# A minibinder against bacterial holo-ACP synthase

The target was a bacterial holo-ACP synthase.

Target sequence: MSKVFGVGVDLVYEKEIAHWLDWSEERLKKTLHSKELEDLRSSKWSAEKLASRIAAKEAFYKASGISFKPNDLGVLSNPKGKPFFCFSEKIKSKMKNKKSHLSISHSLGCSIAFVVIEND

Starting binder sequence: GFNPGEPVSLEEVERAALEVIRLFDELEEKAASKGGKKSGYNEKDLMEVLSKMIEFFEMVSKFIQQGDATQEEKKEAMRLFESIKSELEKLIAQ

All structures and effects on binding described here were computed, and none has been tested by experiment.

## The helices facing target Val116 and Phe114

The first design carried Leu18His, in binder helix 1. The predicted outcome for engagement of the target was a large loss against the starting design, which served as the baseline. Leu18 had rested against target Val4, His101, Val116 and Glu118, whereas the histidine variant could not be placed reliably on the target. A polar ring was probably a poor substitute for leucine beside the two valines.

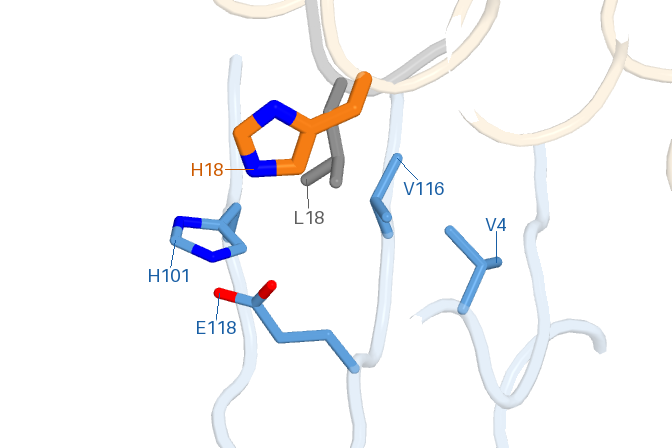
Leu18His beside target Val4, His101, Val116 and Glu118, with the old side chain gray, the new one orange and target residues blue. The close-ups each come from a single predicted structure, whose polar contacts are dashed; the text goes by what most predictions agree on, which may be fewer bonds.

With Met53Phe, in helix 2, the binder likely ranked above the baseline. Both side chains touched target Phe114, and the new ring may have fitted this aromatic neighbor better in that setting. Elsewhere, binder Leu46 and Met47 gained contact with target Ser107, and Glu43 bonded to that serine through its backbone instead of its side chain. Binder Ser61 lost its hydrogen bond to the backbone of target Val7. The Phe53 design became the baseline.

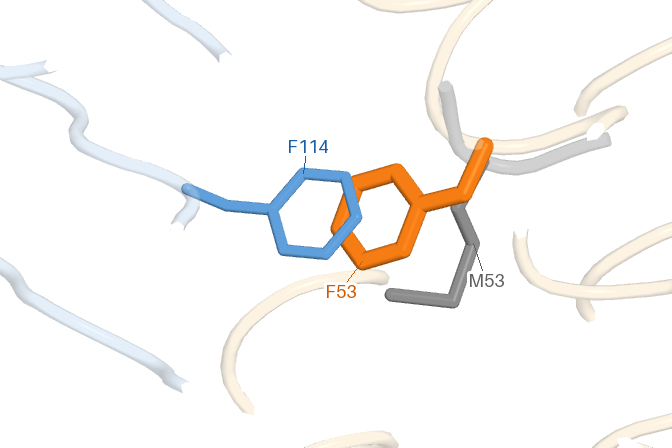
Met53Phe beside target Phe114.

With Ile21Leu in helix 1 and Val60Ala in helix 2, predicted binding fell sharply. Leu21 kept the isoleucine's partners, target His101, Ser103, Phe114 and Val116. Ala60 hardly reached target Val7, against which the valine had lain, although binder Ser61 recovered its hydrogen bond and contact there. The smaller side chain may have left Val7 poorly covered, but either edit could have contributed.

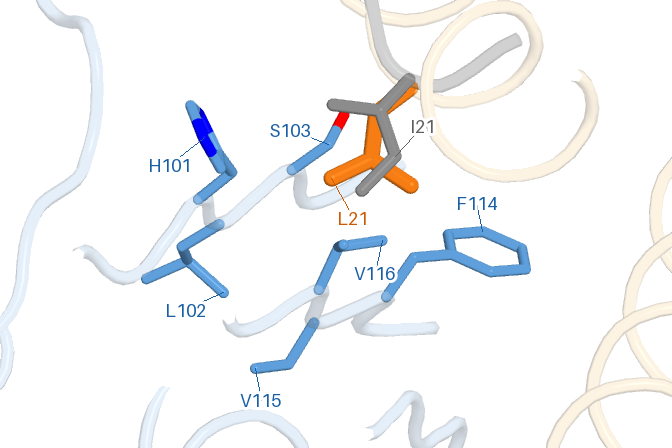
Ile21Leu beside target His101, Leu102, Ser103, Phe114, Val115 and Val116.

For Ile21Leu alone, the predicted outcome was a loss. The target partners were again unchanged, so the contacts did not explain it. The loss was smaller than that of the paired edits, suggesting that Val60Ala had added a cost of its own. The baseline kept Ile21 and Val60.

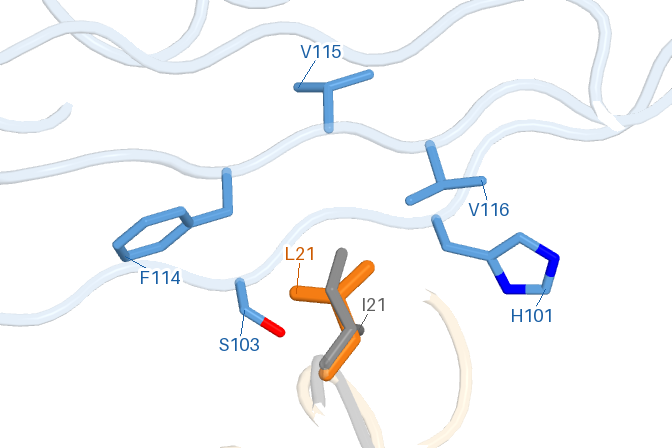
Ile21Leu beside target His101, Ser103, Phe114, Val115 and Val116.

## Helix 2 along the target's strands

With Glu58Lys, the binder likely ranked alongside the baseline. Glutamate and lysine each only grazed target Val9, which probably explained why reversing the charge mattered so little. The edit was not kept.

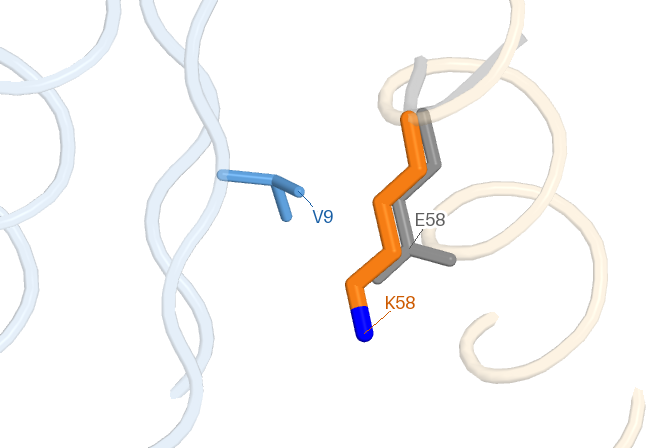
Glu58Lys beside target Val9.

With Glu14Gln in helix 1 and Phe57Ile in helix 2, modeled binding dropped steeply, and no dependable arrangement of the complex emerged. Glu14 had hydrogen-bonded to target Ser2 and touched Val4, while Phe57 had spanned target Val7, Val9, Phe114 and Val116. Isoleucine may have been too small to cover that broad hydrophobic patch, but its effect could not be separated from the removal of the charge at position 14.

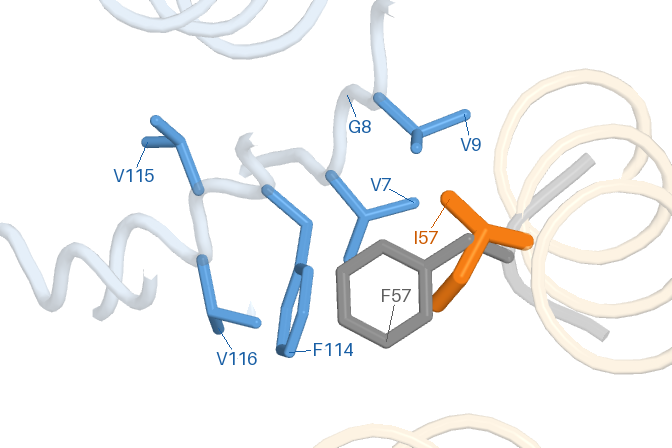
Phe57Ile beside target Val7, Gly8, Val9, Phe114, Val115 and Val116.

The predicted outcome of Leu46Trp, in helix 2, was a large loss. Tryptophan still touched target Ser107, as leucine had. However, binder Glu43 lost its hydrogen bonds to Ser107 and the backbone of Leu108, and binder Met47 lost contact with target Cys110. The bulky indole seemed to disturb the seating of its neighbors at this end of the helix.

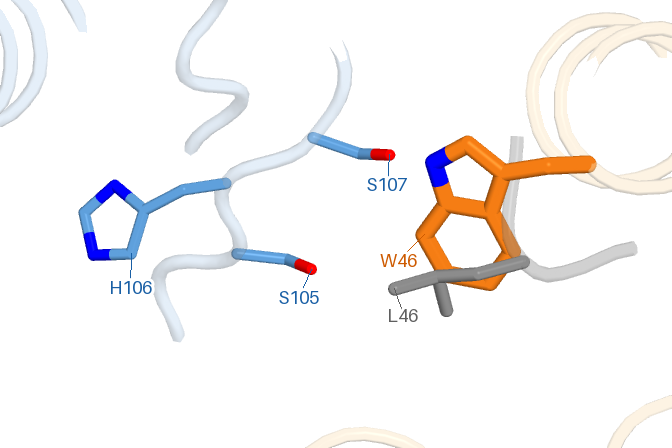
Leu46Trp beside target Ser105, His106 and Ser107.

With Ser61Val, farther along helix 2, the binder likely ranked far below the baseline. Ser61 had made only marginal contact with target Val7, and the valine variant had no trustworthy bound position, so the contacts offered little explanation. A branched side chain may have been awkward beside the target backbone, to which the serine had bonded in some earlier models. None of these edits was carried forward.

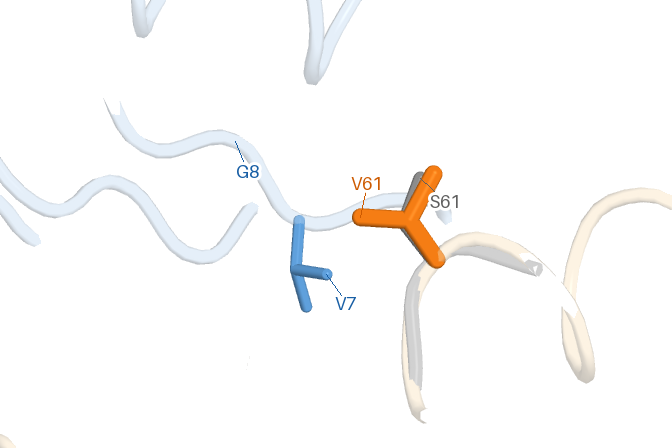
Ser61Val, laid onto the baseline's pose, beside target Val7 and Gly8.

## The surface from target Ser103 to Leu108

With Ile21Leu and Phe24Leu together in helix 1, predicted binding rose. Leu21 retained the isoleucine's contacts, added target Leu102 and formed a backbone hydrogen bond to Ser103. Phe24 had touched target Ser105, whereas Leu24 lay against Ser103 and Phe114.

Because Ile21Leu alone had been unfavorable, its effect may have depended on its neighbor one helical turn away: removing the ring at position 24 perhaps let both leucines settle against the strands. Phe24Leu was not examined alone, so it could also have supplied the gain itself. Both edits entered the baseline.

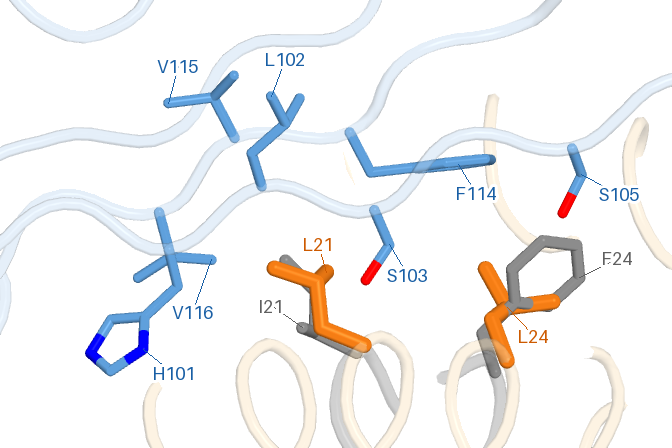
Ile21Leu and Phe24Leu beside target His101, Leu102, Ser103, Ser105, Phe114, Val115 and Val116.

For Leu46Ala, the computed outcome was a large loss. Alanine scarcely reached target Ser107, and binder Met47 also lost contact with that serine. Binder Glu43 again gave up its hydrogen bonds to Ser107 and Leu108. Since both a larger and a smaller side chain had broken the same bonds, leucine appeared to provide the spacing that held Glu43 in place. Leu46 stayed.

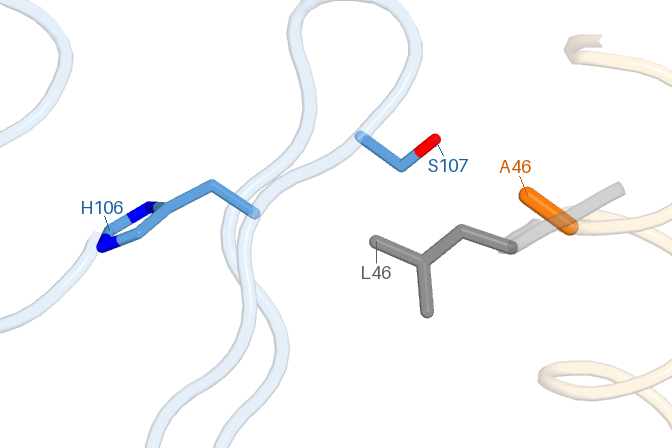
Leu46Ala beside target His106 and Ser107.

With Phe53Met, which restored the starting residue, the binder likely ranked above the baseline. Position 53 still touched target Phe114, and the new contacts arose in helix 1. Binder Leu24 reached target Ser105, and binder Glu28 both touched that serine and hydrogen-bonded to it.

Phenylalanine had been preferred alongside Ile21 and Phe24, but methionine was preferred alongside the two leucines. With Leu24 now also against Phe114, the flexible methionine may have shared the space more easily than a rigid ring. Met53 was carried into the baseline.

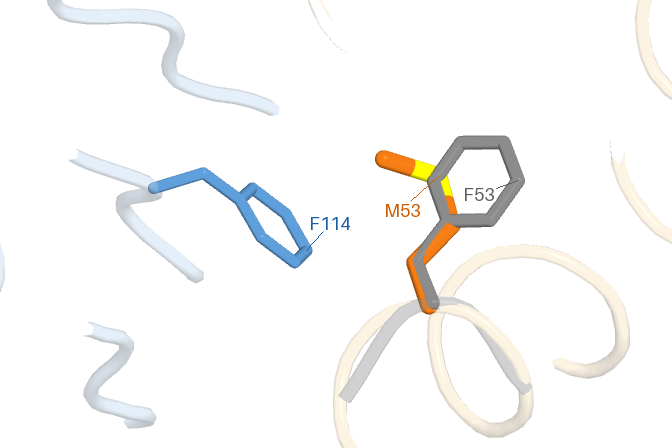
Phe53Met beside target Phe114.

With Glu43Tyr and Leu46Ala in helix 2, predicted binding fell sharply. Tyr43 kept contact with target Leu108 but made neither of the glutamate's hydrogen bonds. Ala46 again all but lost target Ser107, and binder Ile54 no longer touched target Leu11. Leu46Ala had already been very costly alone, so the result showed only that tyrosine did not compensate for it. Both edits were discarded.

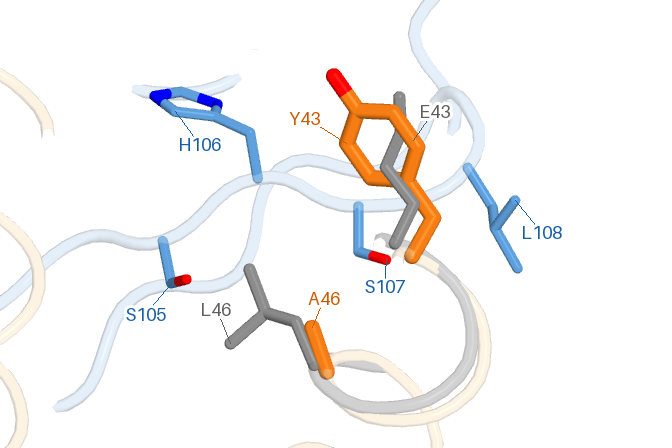
Glu43Tyr and Leu46Ala beside target Ser105, His106, Ser107 and Leu108.

## The flanks of the interface

The predicted outcome of Leu18His on the current baseline was a large loss. This time the complex could be modeled: histidine kept contact with target Val116 and hydrogen-bonded to Glu118, but lost the leucine's contact with His101. The new bond apparently did not repay the loss of nonpolar packing, in keeping with the earlier result at this position. Leu18 was retained.

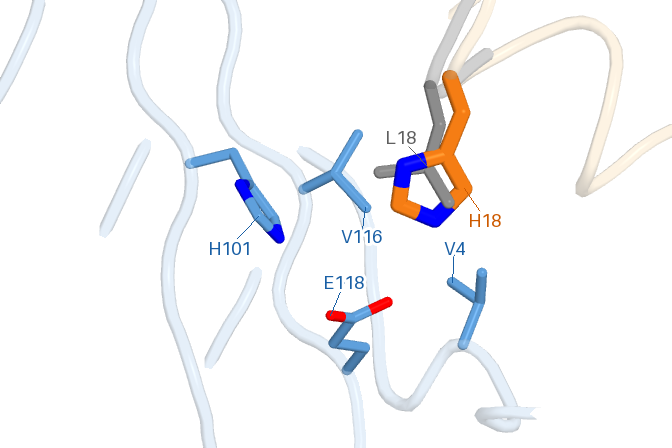
Leu18His beside target Val4, His101, Val116 and Glu118.

With Met47Gly and Met53Phe in helix 2, the binder likely ranked far below the baseline. Met47 had lain against target Ser107, Leu108 and Cys110, while glycine only brushed the first two. Phe53 still met target Phe114, but binder Leu24 and Glu28 lost the Ser105 interactions that had arrived with Met53.

Each edit probably contributed, since Phe53 had already compared poorly in this setting, and glycine both removes a side chain and tends to destabilize helices. The baseline kept both methionines.

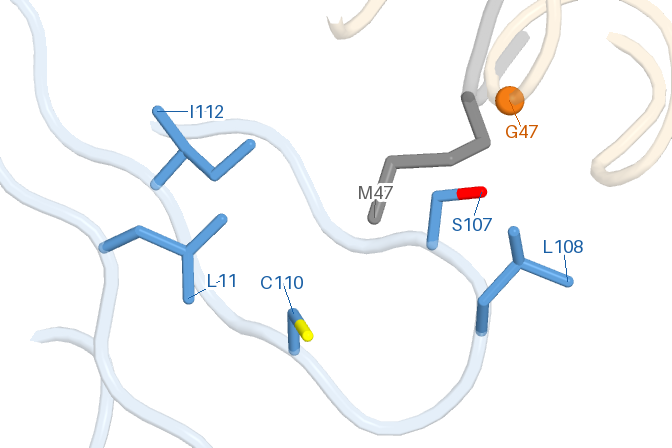
Met47Gly beside target Leu11, Ser107, Leu108, Cys110 and Ile112.

With Ala17Leu in helix 1 and Lys44Glu in helix 2, predicted binding stayed about level. Both positions had been at the fringe of the interface. Leu17 now reached target Val7 and Val116, Glu44 lay against target Leu108, and binder Ser61 gained contact with Val7. Meanwhile, binder Leu18 lost target Glu118, Leu21 lost His101 and Ile54 lost Leu11. The gains and losses may have canceled, and neither edit was kept.

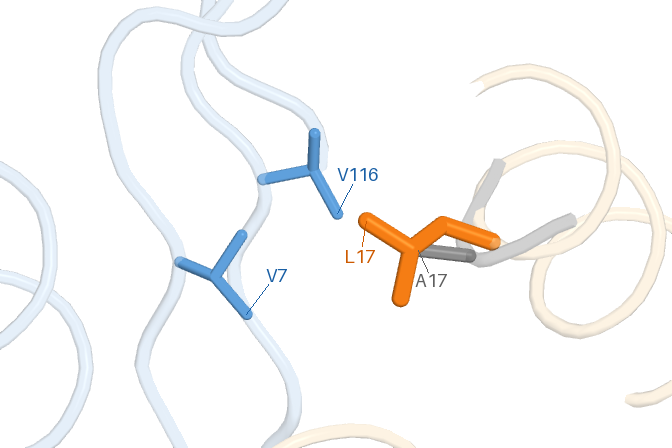
Ala17Leu beside target Val7 and Val116.

For Glu29Arg, in helix 1, the predicted outcome was essentially no change. Glu29 had formed a salt bridge with target Lys80. Arginine instead hydrogen-bonded to the backbone of Lys80 and Gly81 and leaned against Lys82, while binder Leu21 regained its backbone bond to target Ser103. One set of polar interactions seemed to stand in for another, and Glu29 remained.

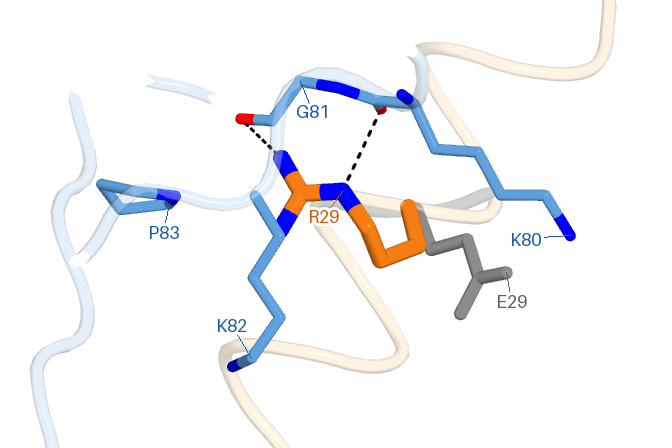
Glu29Arg beside target Lys80, Gly81, Lys82 and Pro83.

## The interface as a whole

The best design was the baseline established by Phe53Met. It differed from the start only by Ile21Leu and Phe24Leu, yet it was predicted to bind far better, with a confidently modeled interface.

Final binder sequence: GFNPGEPVSLEEVERAALEVLRLLDELEEKAASKGGKKSGYNEKDLMEVLSKMIEFFEMVSKFIQQGDATQEEKKEAMRLFESIKSELEKLIAQ

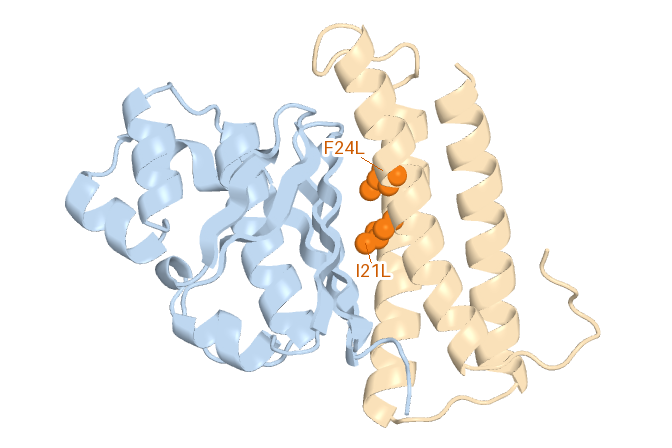
The final complex, with the target pale blue, the binder pale orange and the side chains that differ from the start as orange spheres.

The predictions favored a fitted hydrophobic face against the target's strands. In binder helix 1, this meant leucine at 18 against target His101 and Val116, and leucines at both 21 and 24 against Ser103 and Phe114. In helix 2, flexible Met53 suited that pair. Binder Leu50, Ile54, Phe57, Val60 and Ile64 covered the surface formed by target Val7, Val9, Ile112 and Phe114, although none of these was varied alone.

Near target Ser107 and Leu108, the models favored a medium-sized leucine at binder position 46, accompanied by Met47 and a hydrogen-bonding Glu43. Other polar links bordered the hydrophobic face: binder Glu14 to target Ser2, Asp25 to Lys82 and Ser103, and Glu28 to Ser105. Binder positions 29 and 58 tolerated charge reversal.

The predictions argued against histidine at binder position 18, tryptophan or alanine at 46, and valine at 61. Smaller side chains at 47, 57 and 60 also appeared in unfavorable designs, though always with another edit. Positions 21, 24 and 53 were best chosen together, because the preferred side chain around target Phe114 appeared to depend on its neighbors.